The target is a bacterial antibiotic biosynthesis monooxygenase.

Target sequence: MGVIRLTGTLTSTPDEVERVRAALCAHVSLTRAEPGCLSFDMTETAPGVFSVVECFADRAAFDAHQQRTRASDWWQVTGHMTRDFDPSEA

Starting binder: SNLTEEEQNAIDNELDWLIFVVQREYRRPKRMLERIFGPNDEGAQRIIRRLRRIKDTIVRILRRLRRR

Folding the sequences together gives this model.
Amino acid sequence: MGVIRLTGTLTSTPDEVERVRAALCAHVSLTRAEPGCLSFDMTETAPGVFSVVECFADRAAFDAHQQRTRASDWWQVTGHMTRDFDPSEA
Amino acid sequence: SNLTEEEQNAIDNELDWLIFVVQREYRRPKRMLERIFGPNDEGAQRIIRRLRRIKDTIVRILRRLRRR
């Protein structure tokens, strides 16, 4: 199986958006440092809407990312928020 | 039952992988229908909307089953 690629959005309410903004840089930096993370880009493209493009080398890298994310401060801030992700083929 | 943290993480990994697979399998027929009939064909779009609702329901259930 090839590269695991996802694109999509995370949407925050106005009440929570400052907390997302505060946590974003660390989440991006930690994700980019993961073995098997080929790329990870997340930016606020509209107020409260965070667009993401991410690529992982294989399923093992994807699993490790999901596991770290579920245990992270990022997930504590954002885990309940609306996500609309769209896997793409590499 | 009393699952270890390692066992719970393995289950959550499988659930997250299933979420990825379900979303991927929705995207292929959507792209195929749009390519064949065009992105504005109402019949094709009706089918795509039904598939999207099924996909969203499955993803919601899978997310609820995760520990976190």

All structures and binding outcomes here are computed, not measured.

What happens on mutating the binder's asparagine 13 to histidine, in the first helix?

Prediction: Computed binding is greatly reduced, so the starting design remains the baseline. Asn13 lies against target Asp63 and hydrogen-bonds to Gln67 and Arg70. The variant cannot be placed reliably, perhaps because the bulkier ring cannot reproduce those bonds.

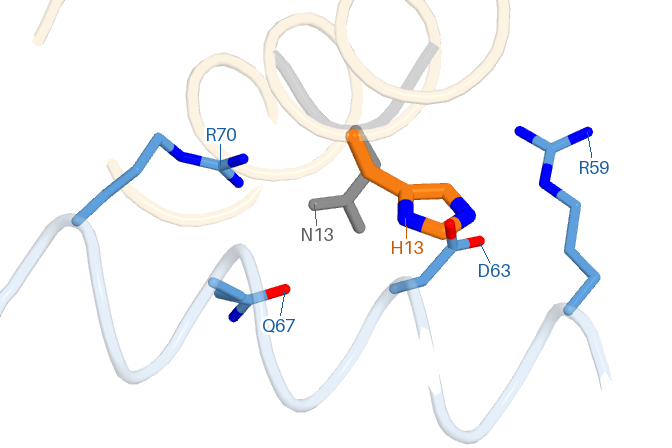
Asparagine 13 (gray) to histidine (orange), overlaid on the earlier pose, with target Arg59, Asp63, Gln67 and Arg70 in blue. Each close-up shows one of several predicted models, with close polar atoms joined by dashes; the discussion ignores those that don't recur across predictions.

What about phenylalanine 20 to valine in the first helix, with arginine 68 to valine at the binder's end?

Prediction: The pair is computed to be unfavorable and is dropped. Phe20 sits among target Ile4, Leu6, Phe62 and Pro87, while Arg68 only grazes target Arg70 and Trp75. No dependable pose emerges. Underfilling the hydrophobic patch is a likely cause, though the mutations are not separated.

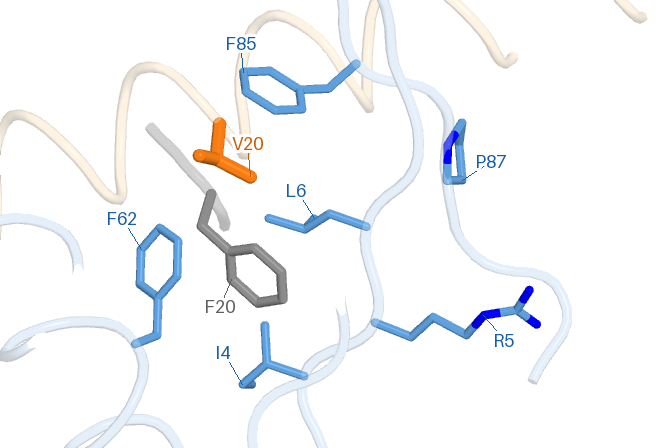
Phenylalanine 20 to valine, with target Ile4, Leu6, Phe62 and Pro87.

How does the binder respond to arginine 50 to serine plus arginine 63 to tyrosine, both in the second helix?

Prediction: Modelled binding is improved, and this variant becomes the baseline. Arg63 only brushes target Arg83, and Arg50 and both replacements make no lasting contact. Elsewhere, binder Arg27 leaves target Ser88 to pack and pair with Asp86, while salt bridges from binder Asp12 to target Arg70 and binder Arg52 to target Asp84 disappear. The benefit may be indirect, and neither mutation can be credited alone.

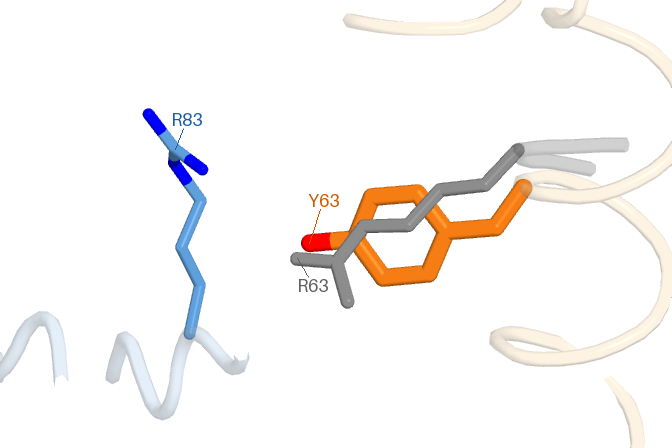
Arginine 63 to tyrosine, with target Arg83.

What follows from aspartate 16 to serine with arginine 24 to phenylalanine, in the binder's first helix?

Prediction: Expected affinity is much lower, and the baseline stands. Asp16 hydrogen-bonds to target Gln66 and forms a salt bridge with Arg70, while binder Arg24 rests on target Pro87. The variant's placement is uncertain. Losing the charge pair may matter, but either mutation could be responsible.

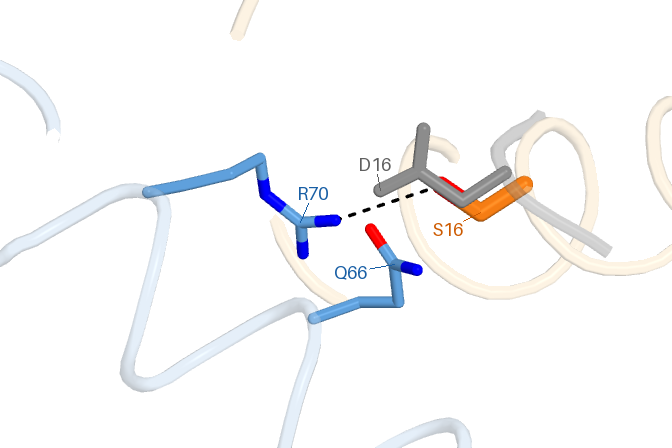
Aspartate 16 to serine, with target Gln66 and Arg70.

What does mutating the binder's phenylalanine 20 to glutamate do?

Prediction: It is predicted to diminish binding sharply and is discarded. In this baseline Phe20 covers target Ile4, Leu6 and Pro87, whereas the variant finds no convincing pose. Burying a charge among these nonpolar side chains is probably costly.

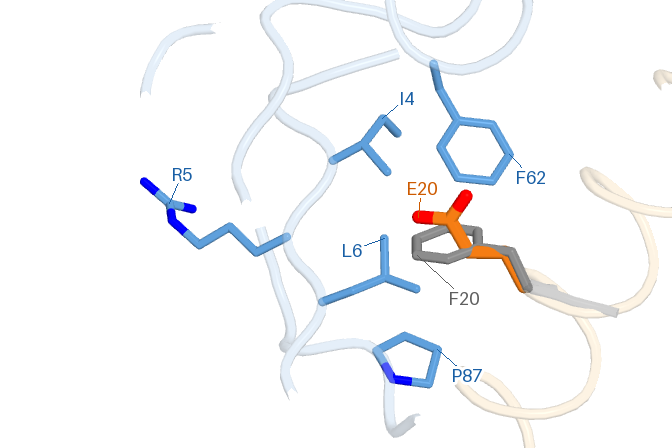
Phenylalanine 20 to glutamate, overlaid on the earlier pose, with target Ile4, Leu6, Phe62 and Pro87.

How does arginine 27 to tyrosine, in the binder's first helix, fare?

Prediction: It is predicted to boost binding greatly and joins the baseline. Tyr27 gives up the salt bridge to target Asp86 but still lies against that residue, and adds a hydrogen bond to Asp84. Binder Arg31 now pairs with target Asp86, and binder Phe20 and Gln23 gain packing against target Phe62 and Phe85, respectively. A flat ring tipped with a hydroxyl seems well suited to this target strand.

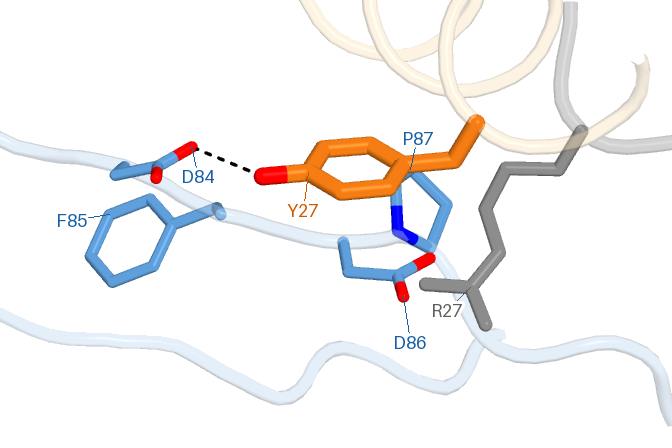
Arginine 27 to tyrosine, with target Asp84, Phe85, Asp86 and Pro87.

What is the effect of asparagine 40 to aspartate, in the binder's loop?

Prediction: Computed binding is essentially unchanged, and Asn40 stays. Neither side chain engages the target steadily.

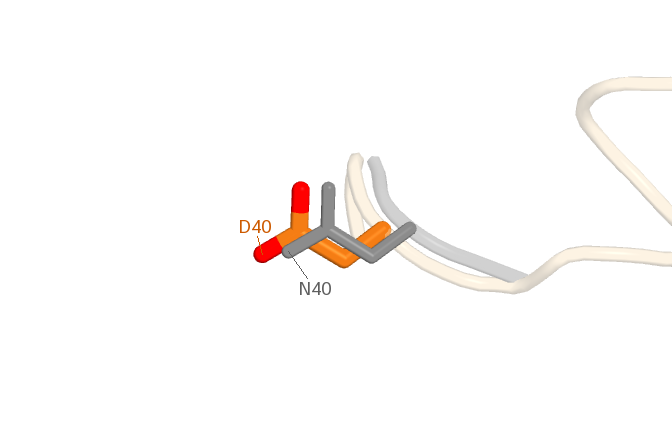
Asparagine 40 to aspartate, with no target residue close enough to draw.

What about reversing a charge in the binder's second helix, with arginine 60 to glutamate?

Prediction: The mutation is computed to be roughly neutral and is not kept. Neither charge has a steady partner on the target.

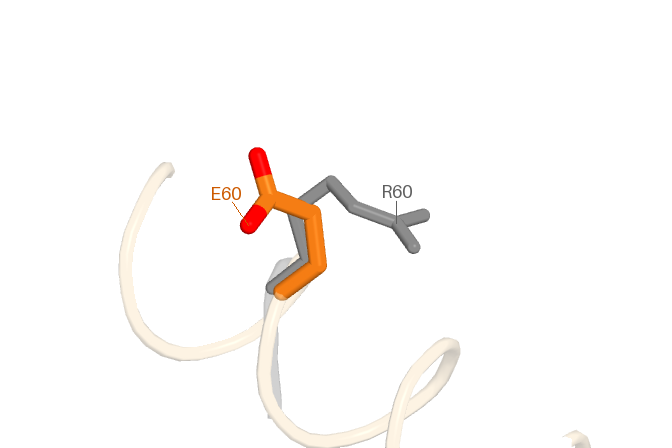
Arginine 60 to glutamate, with no target residue nearby.

And glutamine 8 to arginine, early in the binder's first helix?

Prediction: Expected affinity is about the same, so the baseline holds. Like glutamine, the longer arginine makes no persistent target contact.

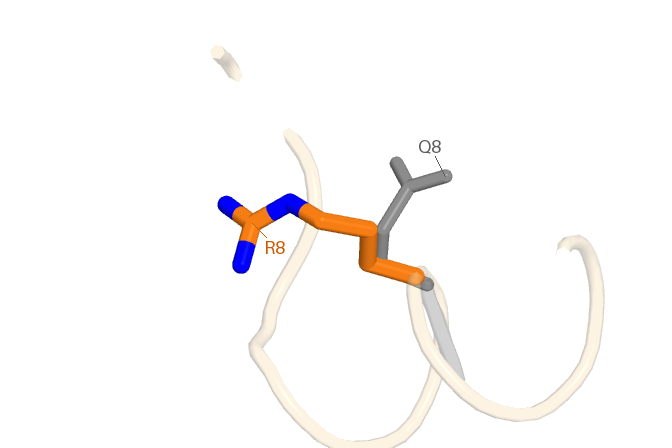
Glutamine 8 to arginine, with no target residue in drawing range.

What happens on changing the binder's arginine 24 to glutamine?

Prediction: Modelled binding is reduced, and Arg24 is retained. Both side chains lean on target Pro87, so the contacts do not explain the difference.

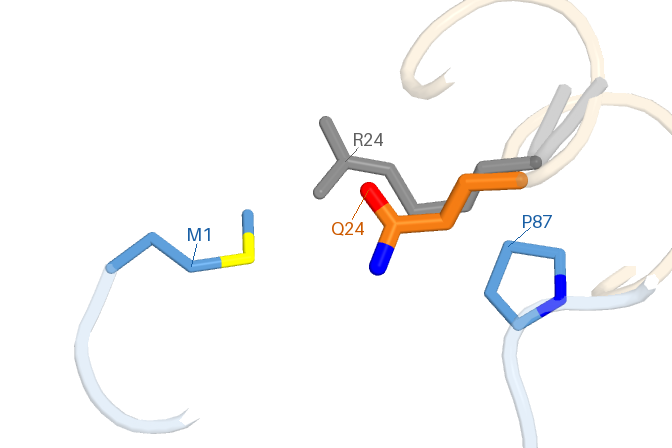
Arginine 24 to glutamine, with target Met1 and Pro87.

How does asparagine 9 to serine, in the binder's first helix, compare?

Prediction: Computed affinity is lower, and Asn9 stays. Serine replaces packing against target Gln67 with a hydrogen bond, while binder Asn13 loses its own bond to Gln67. The new bond may come at the expense of a more useful arrangement.

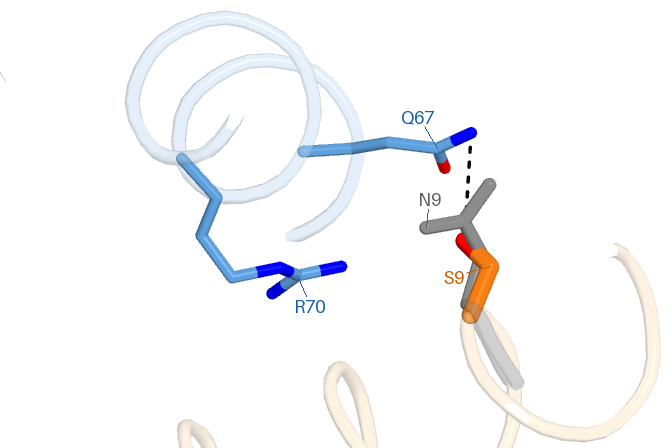
Asparagine 9 to serine, with target Gln67 and Arg70.

What results from mutating the binder's aspartate 16 to histidine?

Prediction: The change is computed to be strongly unfavorable and is dropped. His16 keeps the packing and hydrogen bond with target Gln66 but loses the salt bridge to Arg70. Binder Asn13 also lets go of target Gln67, and binder Arg66 of target Arg70, although binder Gln23 gains a bond to the backbone of target Phe85. This suggests that the negative charge matters, consistent with the earlier variant carrying Ser16.

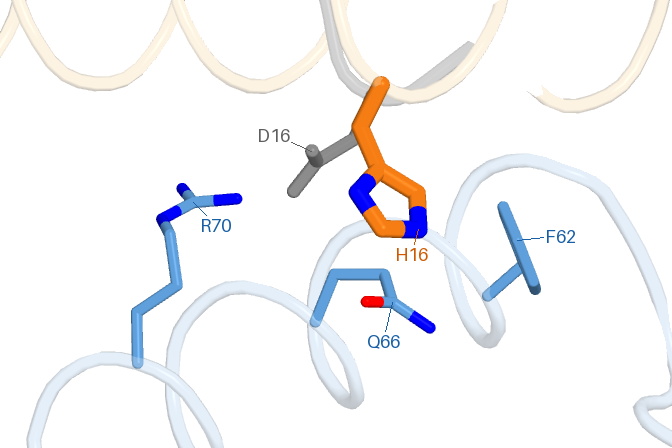
Aspartate 16 to histidine, with target Phe62, Gln66 and Arg70.

What does arginine 28 to lysine do in the binder's first helix?

Prediction: Modelled binding is about unchanged, and the baseline stays. Arg28 forms a salt bridge with target Glu89, while lysine has no regular partner, so that bridge appears to contribute little.

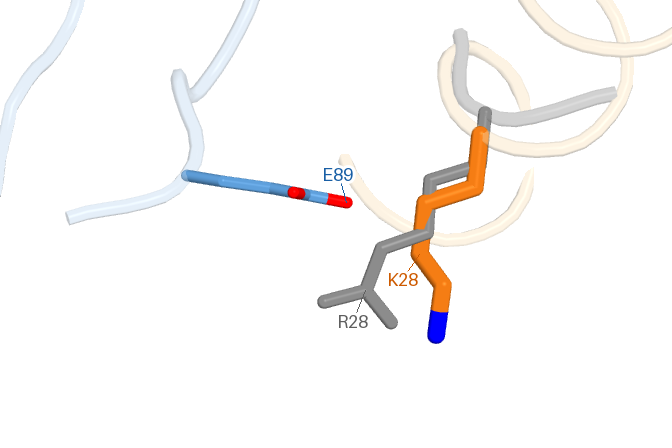
Arginine 28 to lysine, with target Glu89.

How does the binder fare with phenylalanine 20 to glutamine and tyrosine 27 to arginine together?

Prediction: Expected affinity is far lower, and neither is kept. The variant has no trustworthy pose. It removes both the ring on the target's hydrophobic patch and the tyrosine bonded to target Asp84. Earlier variants suggest that both losses hurt, but their shares are unknown.

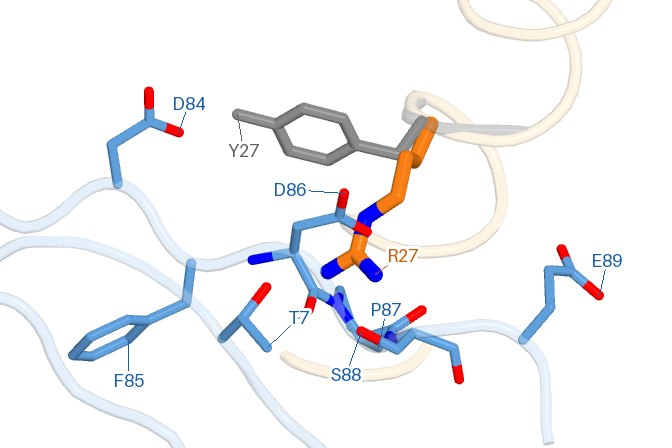
Tyrosine 27 to arginine, overlaid on the earlier pose, with target Asp84, Phe85, Asp86 and Pro87.

What about glutamate 14 to tryptophan and arginine 66 to tryptophan, one in each binder helix?

Prediction: Together they are predicted to diminish binding greatly and are set aside. Trp14 loses the salt bridge to target Arg59 and finds no substitute. Trp66 touches target Arg70 but, unlike arginine, not Trp75, and binder Asn13 loses its bond to target Gln67. Either mutation could account for the drop.

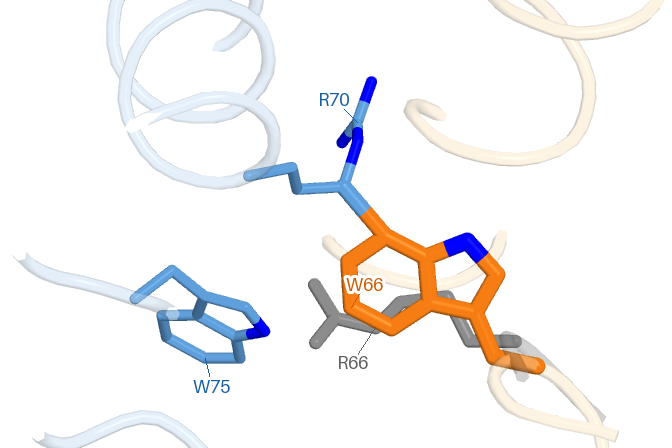
Arginine 66 to tryptophan, with target Arg70 and Trp75.

What follows from changing the binder's phenylalanine 20 to methionine?

Prediction: Computed binding is reduced, so Phe20 remains. Methionine still reaches target Leu6, Phe62 and Pro87 but misses Ile4, and binder Arg66 comes off target Arg70. A flexible nonpolar chain apparently suits this patch better than a charge does, yet fills it less well than the ring.

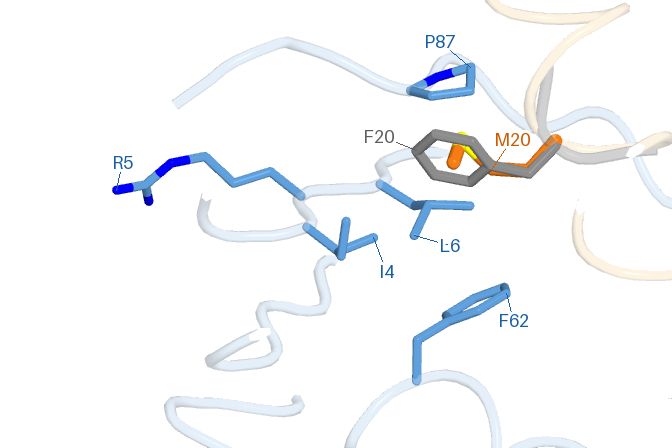
Phenylalanine 20 to methionine, with target Ile4, Leu6, Phe62 and Pro87.

How does the binder respond to arginine 66 to leucine?

Prediction: The mutation is computed to be favorable and enters the baseline. Leucine keeps the packing against target Arg70 and Trp75, and may help by removing a positive charge beside Arg70. Binder Tyr63 now rests on target Arg83, and binder Gln23 and Arg67 gain hydrogen bonds to the target backbone at Phe85 and Gly79, respectively.

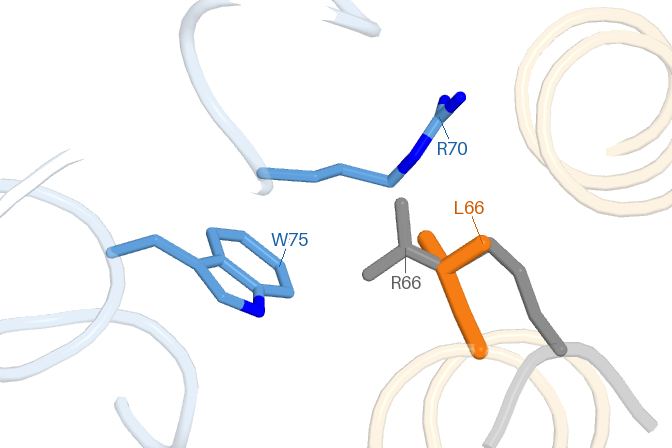
Arginine 66 to leucine, with target Arg70 and Trp75.

What is the effect of mutating the binder's asparagine 9 to tryptophan?

Prediction: Modelled affinity is much lower, and Asn9 is kept. Both residues lie against target Gln67, so the contacts leave this unexplained, though a large ring may fit poorly in these polar surroundings.

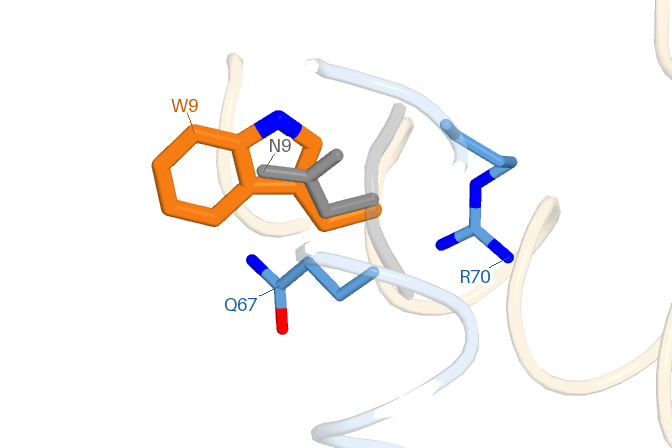
Asparagine 9 to tryptophan, with target Gln67 and Arg70.

The best design overall carries arginine 27 to tyrosine, arginine 50 to serine, arginine 63 to tyrosine and arginine 66 to leucine. Its predicted binding is greatly improved over the start, and its interface is modelled with confidence.

Final binder: SNLTEEEQNAIDNELDWLIFVVQREYYRPKRMLERIFGPNDEGAQRIIRSLRRIKDTIVRILYRLLRR

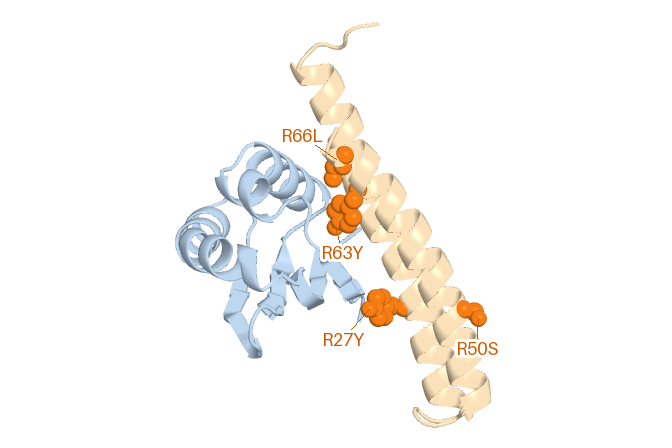
The final complex, with the target pale blue, the binder pale orange and side chains that differ from the start as orange spheres.

The predictions favor a first helix that sets aromatic Phe20 on the target's hydrophobic patch of Ile4, Leu6, Phe62 and Pro87. Binder Trp17 packs alongside it, though no variant tests that residue. On one side, they favor compact polar residues at binder Asn9 and Asn13, facing target Gln67, and a negative charge at binder Asp16, facing target Arg70. On the other, they favor binder Tyr27 along target Asp84 and Asp86, and binder Arg24 against target Pro87. In the second helix, leucine is preferred at position 66, against target Arg70 and Trp75, while binder Ser50 and Tyr63 are supported only as a pair.

The predictions argue against smaller or polar residues at binder position 20, histidine at 13 or 16, serine or tryptophan at 9, and paired tryptophans at 14 and 66. The mutations tried at 8, 28, 40 and 60 make little difference to predicted binding.